# Reading a minibinder's interface with a winged helix-turn-helix regulator

We begin with a 70-residue minibinder that rests its second and third helices against its target, a winged helix-turn-helix transcriptional regulator from Micromonosporaceae. Every structure and every shift in binding we discuss is computed, and none has been checked by experiment.

Here is the starting design: DEEEEYEYEEYYEEEDIDAEELAFMSRLGKGGRDLANFRRMRRYARKNYSPAKARRIIRTYIRAYKENNA

And here is the target: MDFDTLRDIDKMFARRWDVFVVACLSEQESLRFNQLAHVVSEHSRNRIADSTLNRVKDRLMRAGLVSQDTQDDGHPAYSLTDAGKAQARFIRALTEAVNDSEEVAEGDVPDRDETNPESNKDDRPPQAA

The predicted pose of the binder on its target:
Amino acid sequence: MDFDTLRDIDKMFARRWDVFVVACLSEQESLRFNQLAHVVSEHSRNRIADSTLNRVKDRLMRAGLVSQDTQDDGHPAYSLTDAGKAQARFIRALTEAVNDSEEVAEGDVPDRDETNPESNKDDRPPQAA
Amino acid sequence: DEEEEYEYEEYYEEEDIDAEELAFMSRLGKGGRDLANFRRMRRYARKNYSPAKARRIIRTYIRAYKENNA
Repeated sequence: MDFDTLRDIDKMFARRWDVFVVACLSEQESLRFNQLAHVVSEHSRNRIADSTLNRVKDRLMRAGLVSQDTQDDGHPAYSLTDAGKAQARFIRALTEAVNDSEEVAEGDVPDRDETNPESNKDDRPPQAA
Repeated sequence: DEEEEYEYEEYYEEEDIDAEELAFMSRLGKGGRDLANFRRMRRYARKNYSPAKARRIIRTYIRAYKENNA
């Protein structure tokens, strides 16, 4: 997964945290909650609150994209289901299309970030969301 | 703030919709989440990339969606 590109296009998605959780889990067989919080924060370059990650994880489990297994020590670990893996492939395909090798020189991009005010909280699972 | 509450994509009409896009939007159904997600992606792609690149991104979205929801 190209996380640099994913950070650049995160506004393409209604629920960016859901996207980062799916993308991060696609790189590992499974992660425990604290490991997931760490890698999501690292790859998004934003710290995710534990309460936020818990809601996102629960939402993704209800959507059938994430499963929880209890490890030998009794602690839960999280992984992608088959549907979650398909969603990760969907996200990866989009990052690859955006990162087409014929992209513009670096000078065209610096100004495009006046994106901002959020007014909807529409949570959609289509992709990692 | 860093949750997913980005601004509502507020386009009254989509410009230059081709036949593939129109058929896809019709299949997603009016007022559905998947339609809103597609419109958000399409708006972003057309705003931030050349027309040719935006079309490749949009077509990639459509194909990948269909593979996931076959």

On the binder's second helix, R40, M41 and Y44 gather around target M12, with R40 and Y44 also hydrogen bonding to the nearby target backbone. On its third helix, I57, T60, Y61 and A64 cover a hydrophobic strip formed by target F90, A93, L94, A97 and V98. Binder K53, R56 and N68 add polar contacts at the ends of that strip. From the binder's loops, Y49 leans on target V98, and Y6 on target K11 and R16.

Each trial mutates the working design, the best binder so far, and is compared with it. Mutations always refer to the binder.

## Trial 1

With E2->W/E4->K/Y49->I, predicted binding is sharply reduced. The variant has no reliable placement, so we reason from the old contacts. Binder E2 has no stable partner, E4 grazes target A14, R15 and R16, and Y49 rests on target V98. Lysine near those arginines may be repelled, and isoleucine may lack the tyrosine's reach. We keep the starting design.

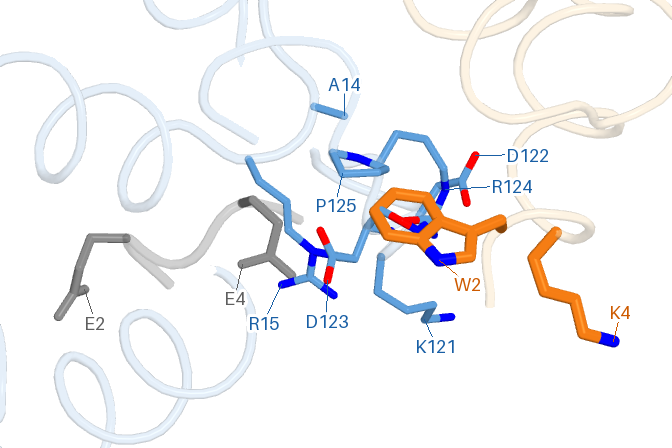
E2->W/E4->K is overlaid on the earlier pose near target A14, R15 and K121 to P125, with old side chains gray, new ones orange and target residues blue. Here and below, any dashes link polar atoms that lie close in one sampled model; the description keeps to bonds found in a majority of the models.

## Trial 2

Next comes E7->I/D34->V/Y65->W, and the modelled interface deteriorates badly, leaving no trustworthy pose. Binder E7 and D34 have no lasting contact in the working design, and Y65 only brushes target F90. The contacts do not explain a loss this large.

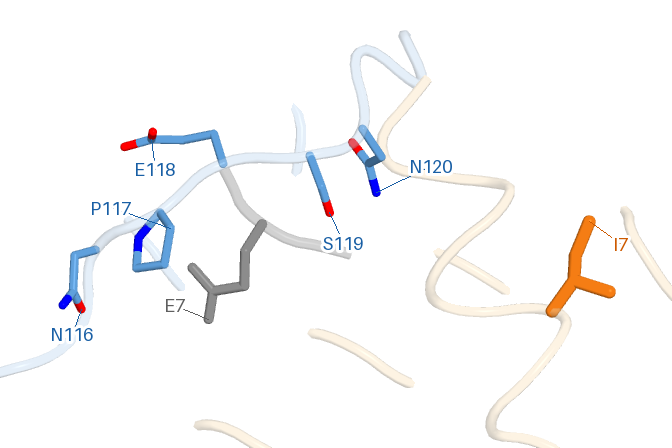
E7->I is superimposed on the earlier pose beside target N116 to N120.

## Trial 3

E3->D/E7->A/T60->V leaves predicted binding essentially unchanged. The binder shifts, but positions 3 and 7 still find no steady partner. Valine has nearly threonine's shape and sits against the same target residues, A93 and A97, which suggests the hydroxyl matters little here. These mutations are not carried forward.

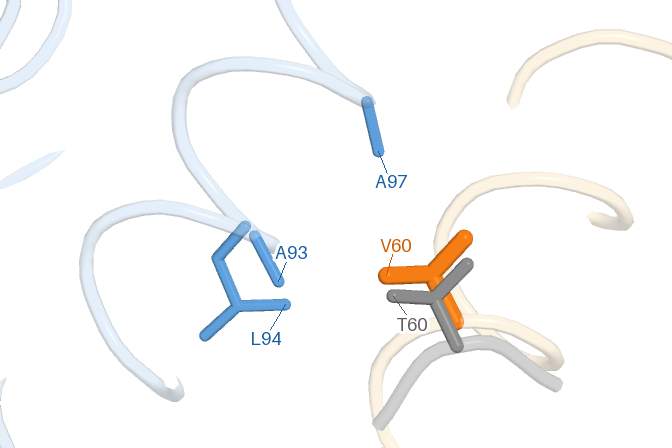
T60->V appears with target A93, L94 and A97.

## Trial 4

Under R33->E/I57->V/A64->V, the modelled interface improves. Binder R33 had no steady contact, whereas glutamate forms a salt bridge with target R15, despite lying near the like charge of target D18. Binder V57 keeps isoleucine's partners, target A97 and V98, and V64 reaches target A93 as well as F90.

The pose also adjusts. Binder N37 now meets target F13 and hydrogen bonds to the A14 backbone. Binder Y44 trades its bond to the backbone of target D8 for one to the side chain and leaves target I9, while binder R40 leaves target A14. The charge reversal is an appealing explanation, but we cannot separate it from the valines. This becomes the working design.

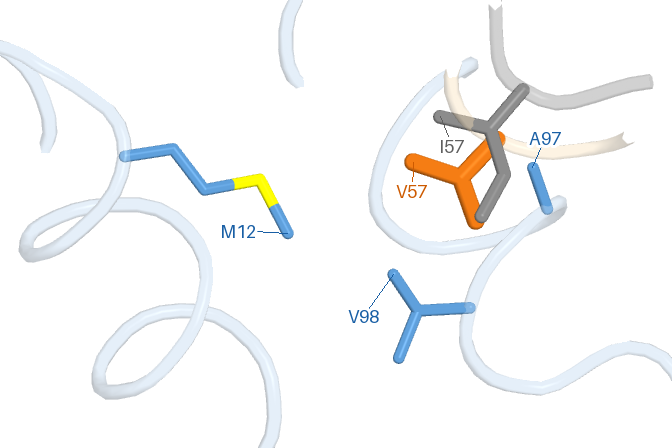
I57->V is shown among target M12, A97 and V98.

## Trial 5

D1->E/Y6->K/N68->L reduces predicted binding. In the working design, Y6 lies against target D10, K11 and R16, hydrogen bonds to D10, and pairs backbone to backbone with target A14. Lysine holds none of this, perhaps because it lacks the ring and brings positive charge to basic neighbours. Binder L68 gains packing against target F90 but gives up a hydrogen bond to the A86 backbone, and binder E1 only skims the target. We set the variant aside.

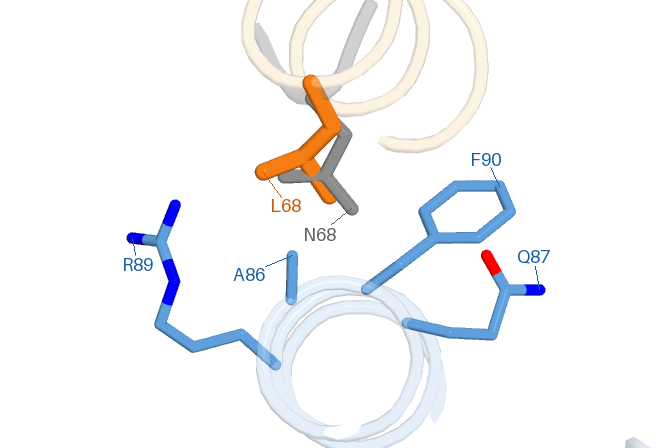
N68->L sits beside target A86, Q87, R89 and F90.

## Trial 6

For Y44->L/R56->K/V57->I, predicted binding is greatly reduced. Leucine still touches target K11 and M12 but has no hydroxyl to offer target D8. Binder K56 swaps a hydrogen bond to the target A97 backbone for a salt bridge with D100, and binder I57 keeps valine's partners. As the pose moves, binder E33 and N37 lose their packing against target R15 and F13. The new salt bridge apparently cannot make up for a looser second helix.

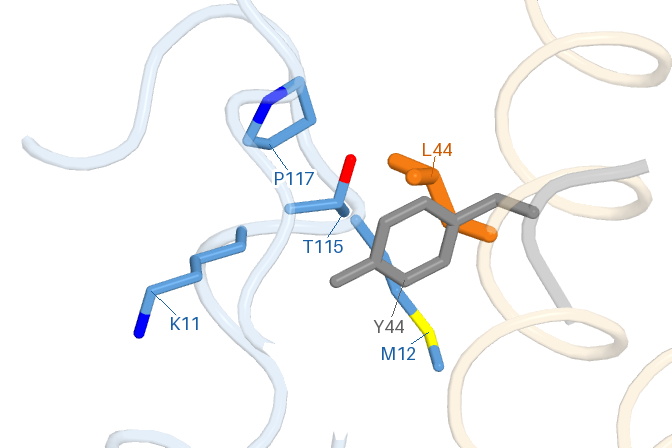
Y44->L is shown with the old binder laid onto the new pose, near target K11, M12, T115 and P117.

## Trial 7

Now take E4->A/N37->M/R40->M: the modelled interface deteriorates severely, and the binder's position becomes uncertain. In the working design, E4 forms a salt bridge with target R55, while N37 and R40 hydrogen bond to the target backbone at K11, F13 and A14. Alanine carries no charge, and methionine's side chain cannot donate a hydrogen bond, so lost polar anchoring is a likely cause.

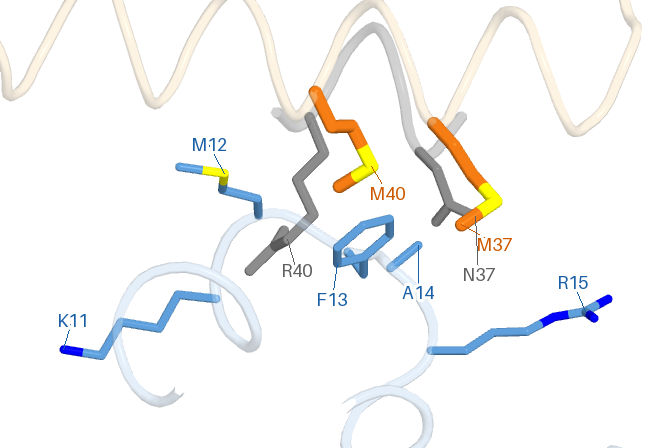
N37->M/R40->M is drawn against target K11 to R15.

## Trial 8

D1->N/E33->Q/Y44->D leaves predicted binding much reduced, with no dependable pose. Binder D1 has no contact to lose, but glutamine at 33 gives up the charge that pairs with target R15. Aspartate at 44 removes the ring covering target K11 and M12 and would put an acid near target D8. Either change could be costly.

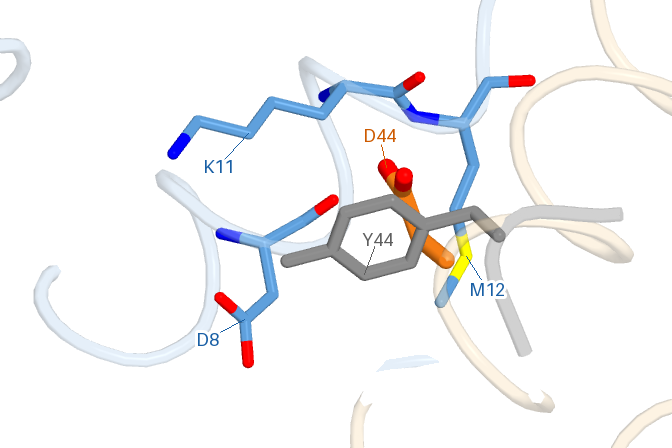
Y44->D is placed on the earlier pose with target D8, K11 and M12.

## Trial 9

With Y6->E/M41->V/Y61->M, the modelled interface deteriorates markedly. Glutamate keeps none of binder Y6's contacts. Binder V41 still touches target M12, though their backbone hydrogen bond is gone, and M61 reaches target F90 but no longer L94. In the shifted pose, binder E33 and N37 also lose packing. Position 6 has now disengaged with either charge, which suggests that the tyrosine itself suits this spot.

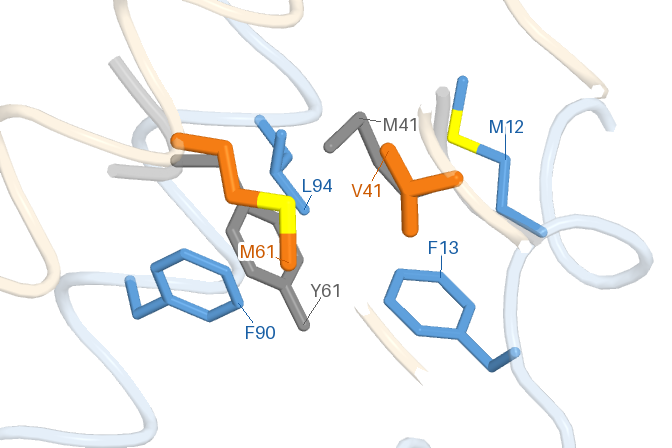
M41->V/Y61->M appears with target M12, F13, F90 and L94.

## Trial 10

After E3->A/R40->I/Y44->G, predicted binding is heavily reduced, and no convincing complex emerges. Binder E3 bonds to target W17 through its backbone, which alanine could in principle preserve. Isoleucine, however, cannot replace R40's hydrogen bonds to the target backbone. Glycine removes everything Y44 presents to target D8, K11 and M12, and may weaken the binder's helix too.

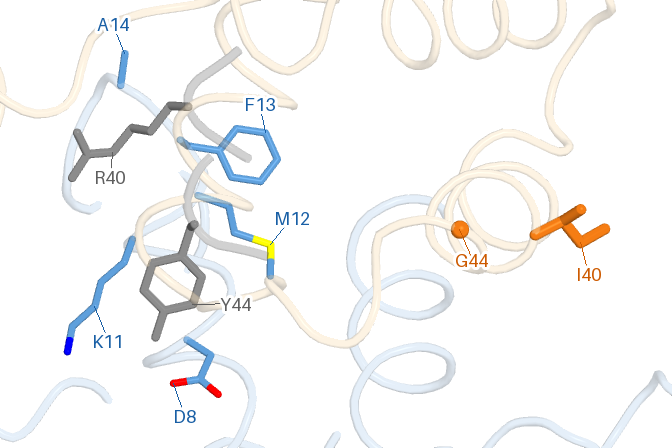
R40->I/Y44->G is overlaid on the earlier pose beside target D8 and K11 to A14.

## Trial 11

We turn to K53->R/R56->F/V64->I, where the modelled interface deteriorates steeply and the pose is unresolved. In the working design, K53 and R56 hydrogen bond to the backbone of target V98 and A97, respectively, at the end of a helix. Phenylalanine's ring cannot do that. Isoleucine might also crowd target F90 and A93, where valine fits, but we cannot apportion the loss.

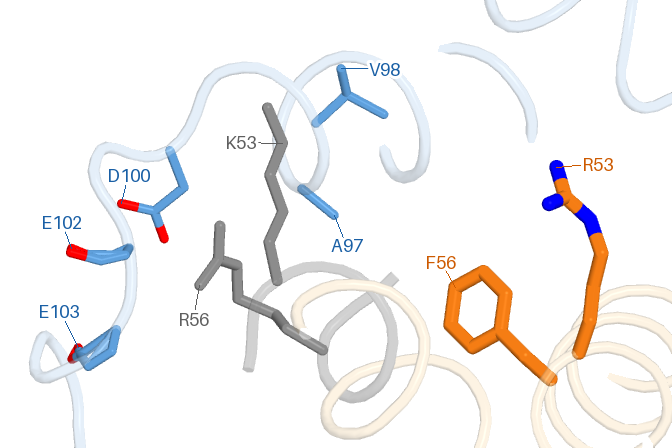
K53->R/R56->F is mapped onto the earlier pose near target A97, V98, D100, E102 and E103.

## Trial 12

E3->K/K53->H/N68->G strongly reduces predicted binding. Without a credible new pose, we can only infer why. Histidine may be too short to reach the backbone of target V98, and glycine has no side chain to bond with target A86, so both ends of the binder's third helix could loosen. Lysine at 3 also brings positive charge toward target W17 and its arginine neighbours.

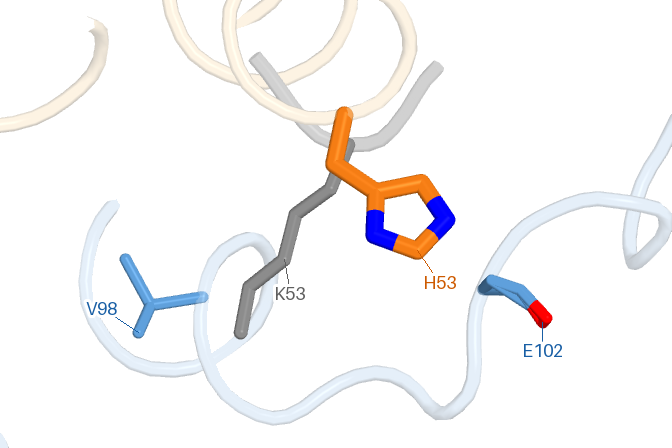
K53->H is set on the earlier pose next to target V98 and E102.

## Trial 13

With E3->V/V57->Y/N68->L, predicted binding is again far lower, and the binder cannot be placed with confidence. Binder V57 fits against target A97 and V98, where isoleucine also sits in other models, but tyrosine may be too bulky. Valine at 3 removes an acid near target W17, and leucine at 68 cannot keep the hydrogen bond to target A86, as we saw in trial 5.

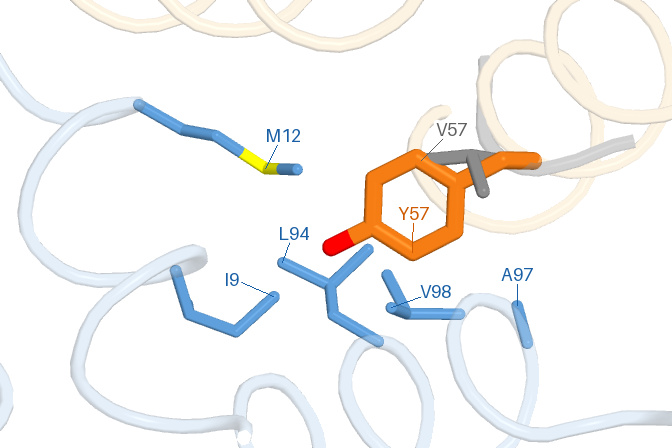
V57->Y is superimposed on the earlier pose among target I9, M12, L94, A97 and V98.

## Trial 14

Next is D1->S/E3->D/E4->D, and predicted binding is improved. Binder D3 retains its backbone bond to target W17, adds packing and a hydrogen bond with target T52, and forms a salt bridge with target R55. Binder D4 keeps its backbone pairing with target R16 and, though no longer packed against target R55, forms salt bridges with both R55 and R59. Position 1 stays free, and binder E33 no longer lies close to target D18.

The shorter acids seem to position their charges better on this basic patch. Recall that E3->D found no partner in trial 3, so its effect probably depends on its neighbours and the pose. We adopt all three mutations into the working design.

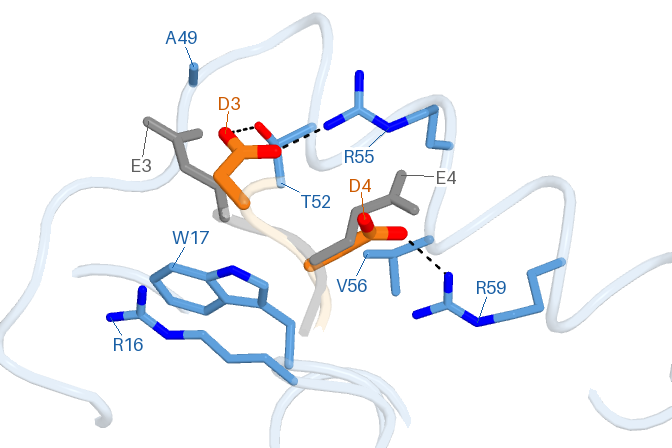
E3->D/E4->D is shown with target R16, W17, T52, R55 and R59.

## Trial 15

Under E2->D/D34->P/A52->R, the modelled interface deteriorates substantially. Locally, little happens: position 2 loses a glancing contact with target R55, and binder R52 just brushes target E102 and E103. Yet the pose moves, binder D3 and D4 lose their backbone bonds to target W17 and R16, and D4 loses its salt bridge with target R55. Proline may distort the second helix without touching the target, though this trial does not isolate it.

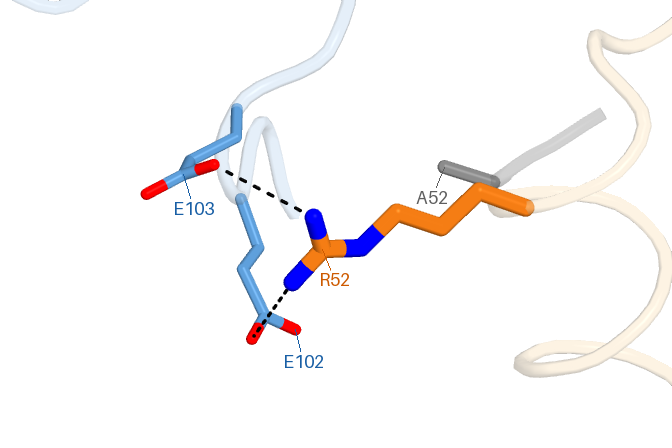
A52->R appears beside target E102 and E103.

## Trial 16

Y6->Q/R40->W/M41->E reduces predicted binding drastically, and no clear binding mode remains. Glutamine removes the ring lying against target D10, K11 and R16. Tryptophan is unlikely to reproduce arginine's bonds to the backbone of target K11 and F13, and glutamate would press a charge against hydrophobic target M12. All three may contribute.

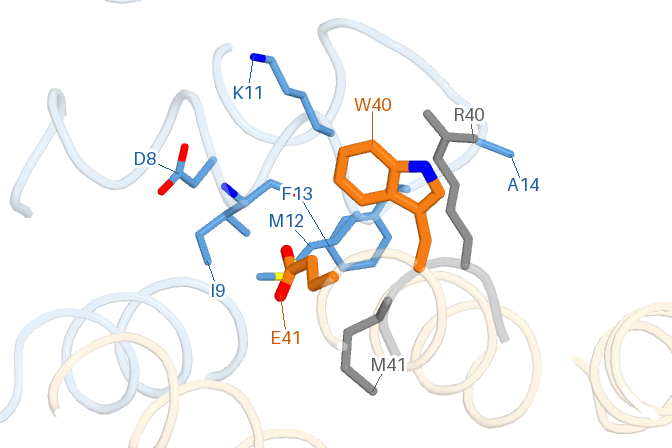
R40->W/M41->E is laid onto the earlier pose near target D8, I9 and K11 to A14.

## Trial 17

With E2->P/D4->L/Y49->E, the modelled interface deteriorates greatly, and the pose is indeterminate. Binder E2 has little contact to lose, but leucine cannot form D4's salt bridges with target R55 and R59. In the working design, Y49 hydrogen bonds to target D8 and rests on target M12 and V98, so glutamate there would probably face both a like charge and a nonpolar surface.

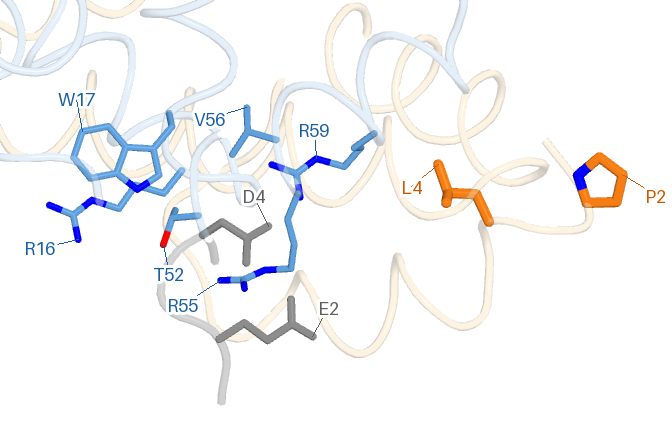
E2->P/D4->L is overlaid on the earlier pose with target R16, W17, T52, R55 and R59.

## What the target wants from a binder

The best design comes from trial 14 and carries D1->S/E3->D/E4->D/R33->E/I57->V/A64->V. Its interface is confidently modelled, and its predicted binding is improved over the start.

Here is its sequence: SEDDEYEYEEYYEEEDIDAEELAFMSRLGKGGEDLANFRRMRRYARKNYSPAKARRVIRTYIRVYKENNA

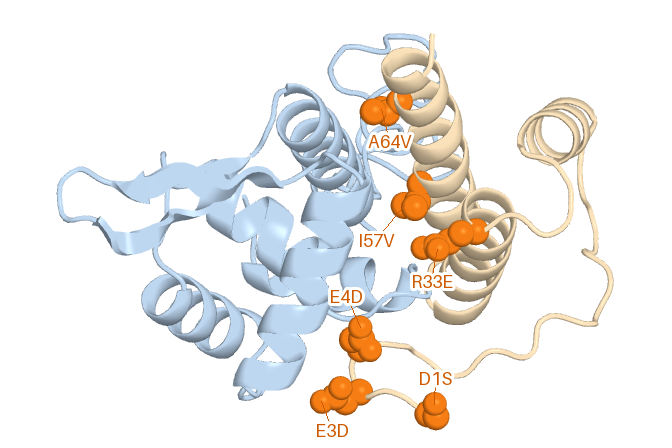
The whole final complex shows the target in pale blue, the binder in pale orange and the side chains that differ from the start as orange spheres.

Because the mutations come in groups, our lessons about single positions are inferences. First, the predictions favor acids facing the target's arginines: aspartates at binder positions 3 and 4 for target R55 and R59, and glutamates at 5 and 33 for target R15.

Second, around target D8 to A14, they favor side chains that both pack and hydrogen bond. These are binder Y6, Y44 and Y49, along with N37 and R40 for the target backbone. Binder M41 adds nonpolar cover for target M12.

Third, along the target strip from F90 to V98, they favor compact side chains at binder positions 57, 60 and 64 and an aromatic ring at 61, flanked by the hydrogen bond donors K53, R56 and N68. Position 60 appears to accept threonine or valine.

The predictions argue against removing the interface tyrosines, replacing hydrogen bond donors with hydrophobic groups, or adding lysine to the binder's acidic N-terminal loop. They also caution against a bulky ring at 57, acids beside target D8 or M12, and proline or glycine in the binder's helices.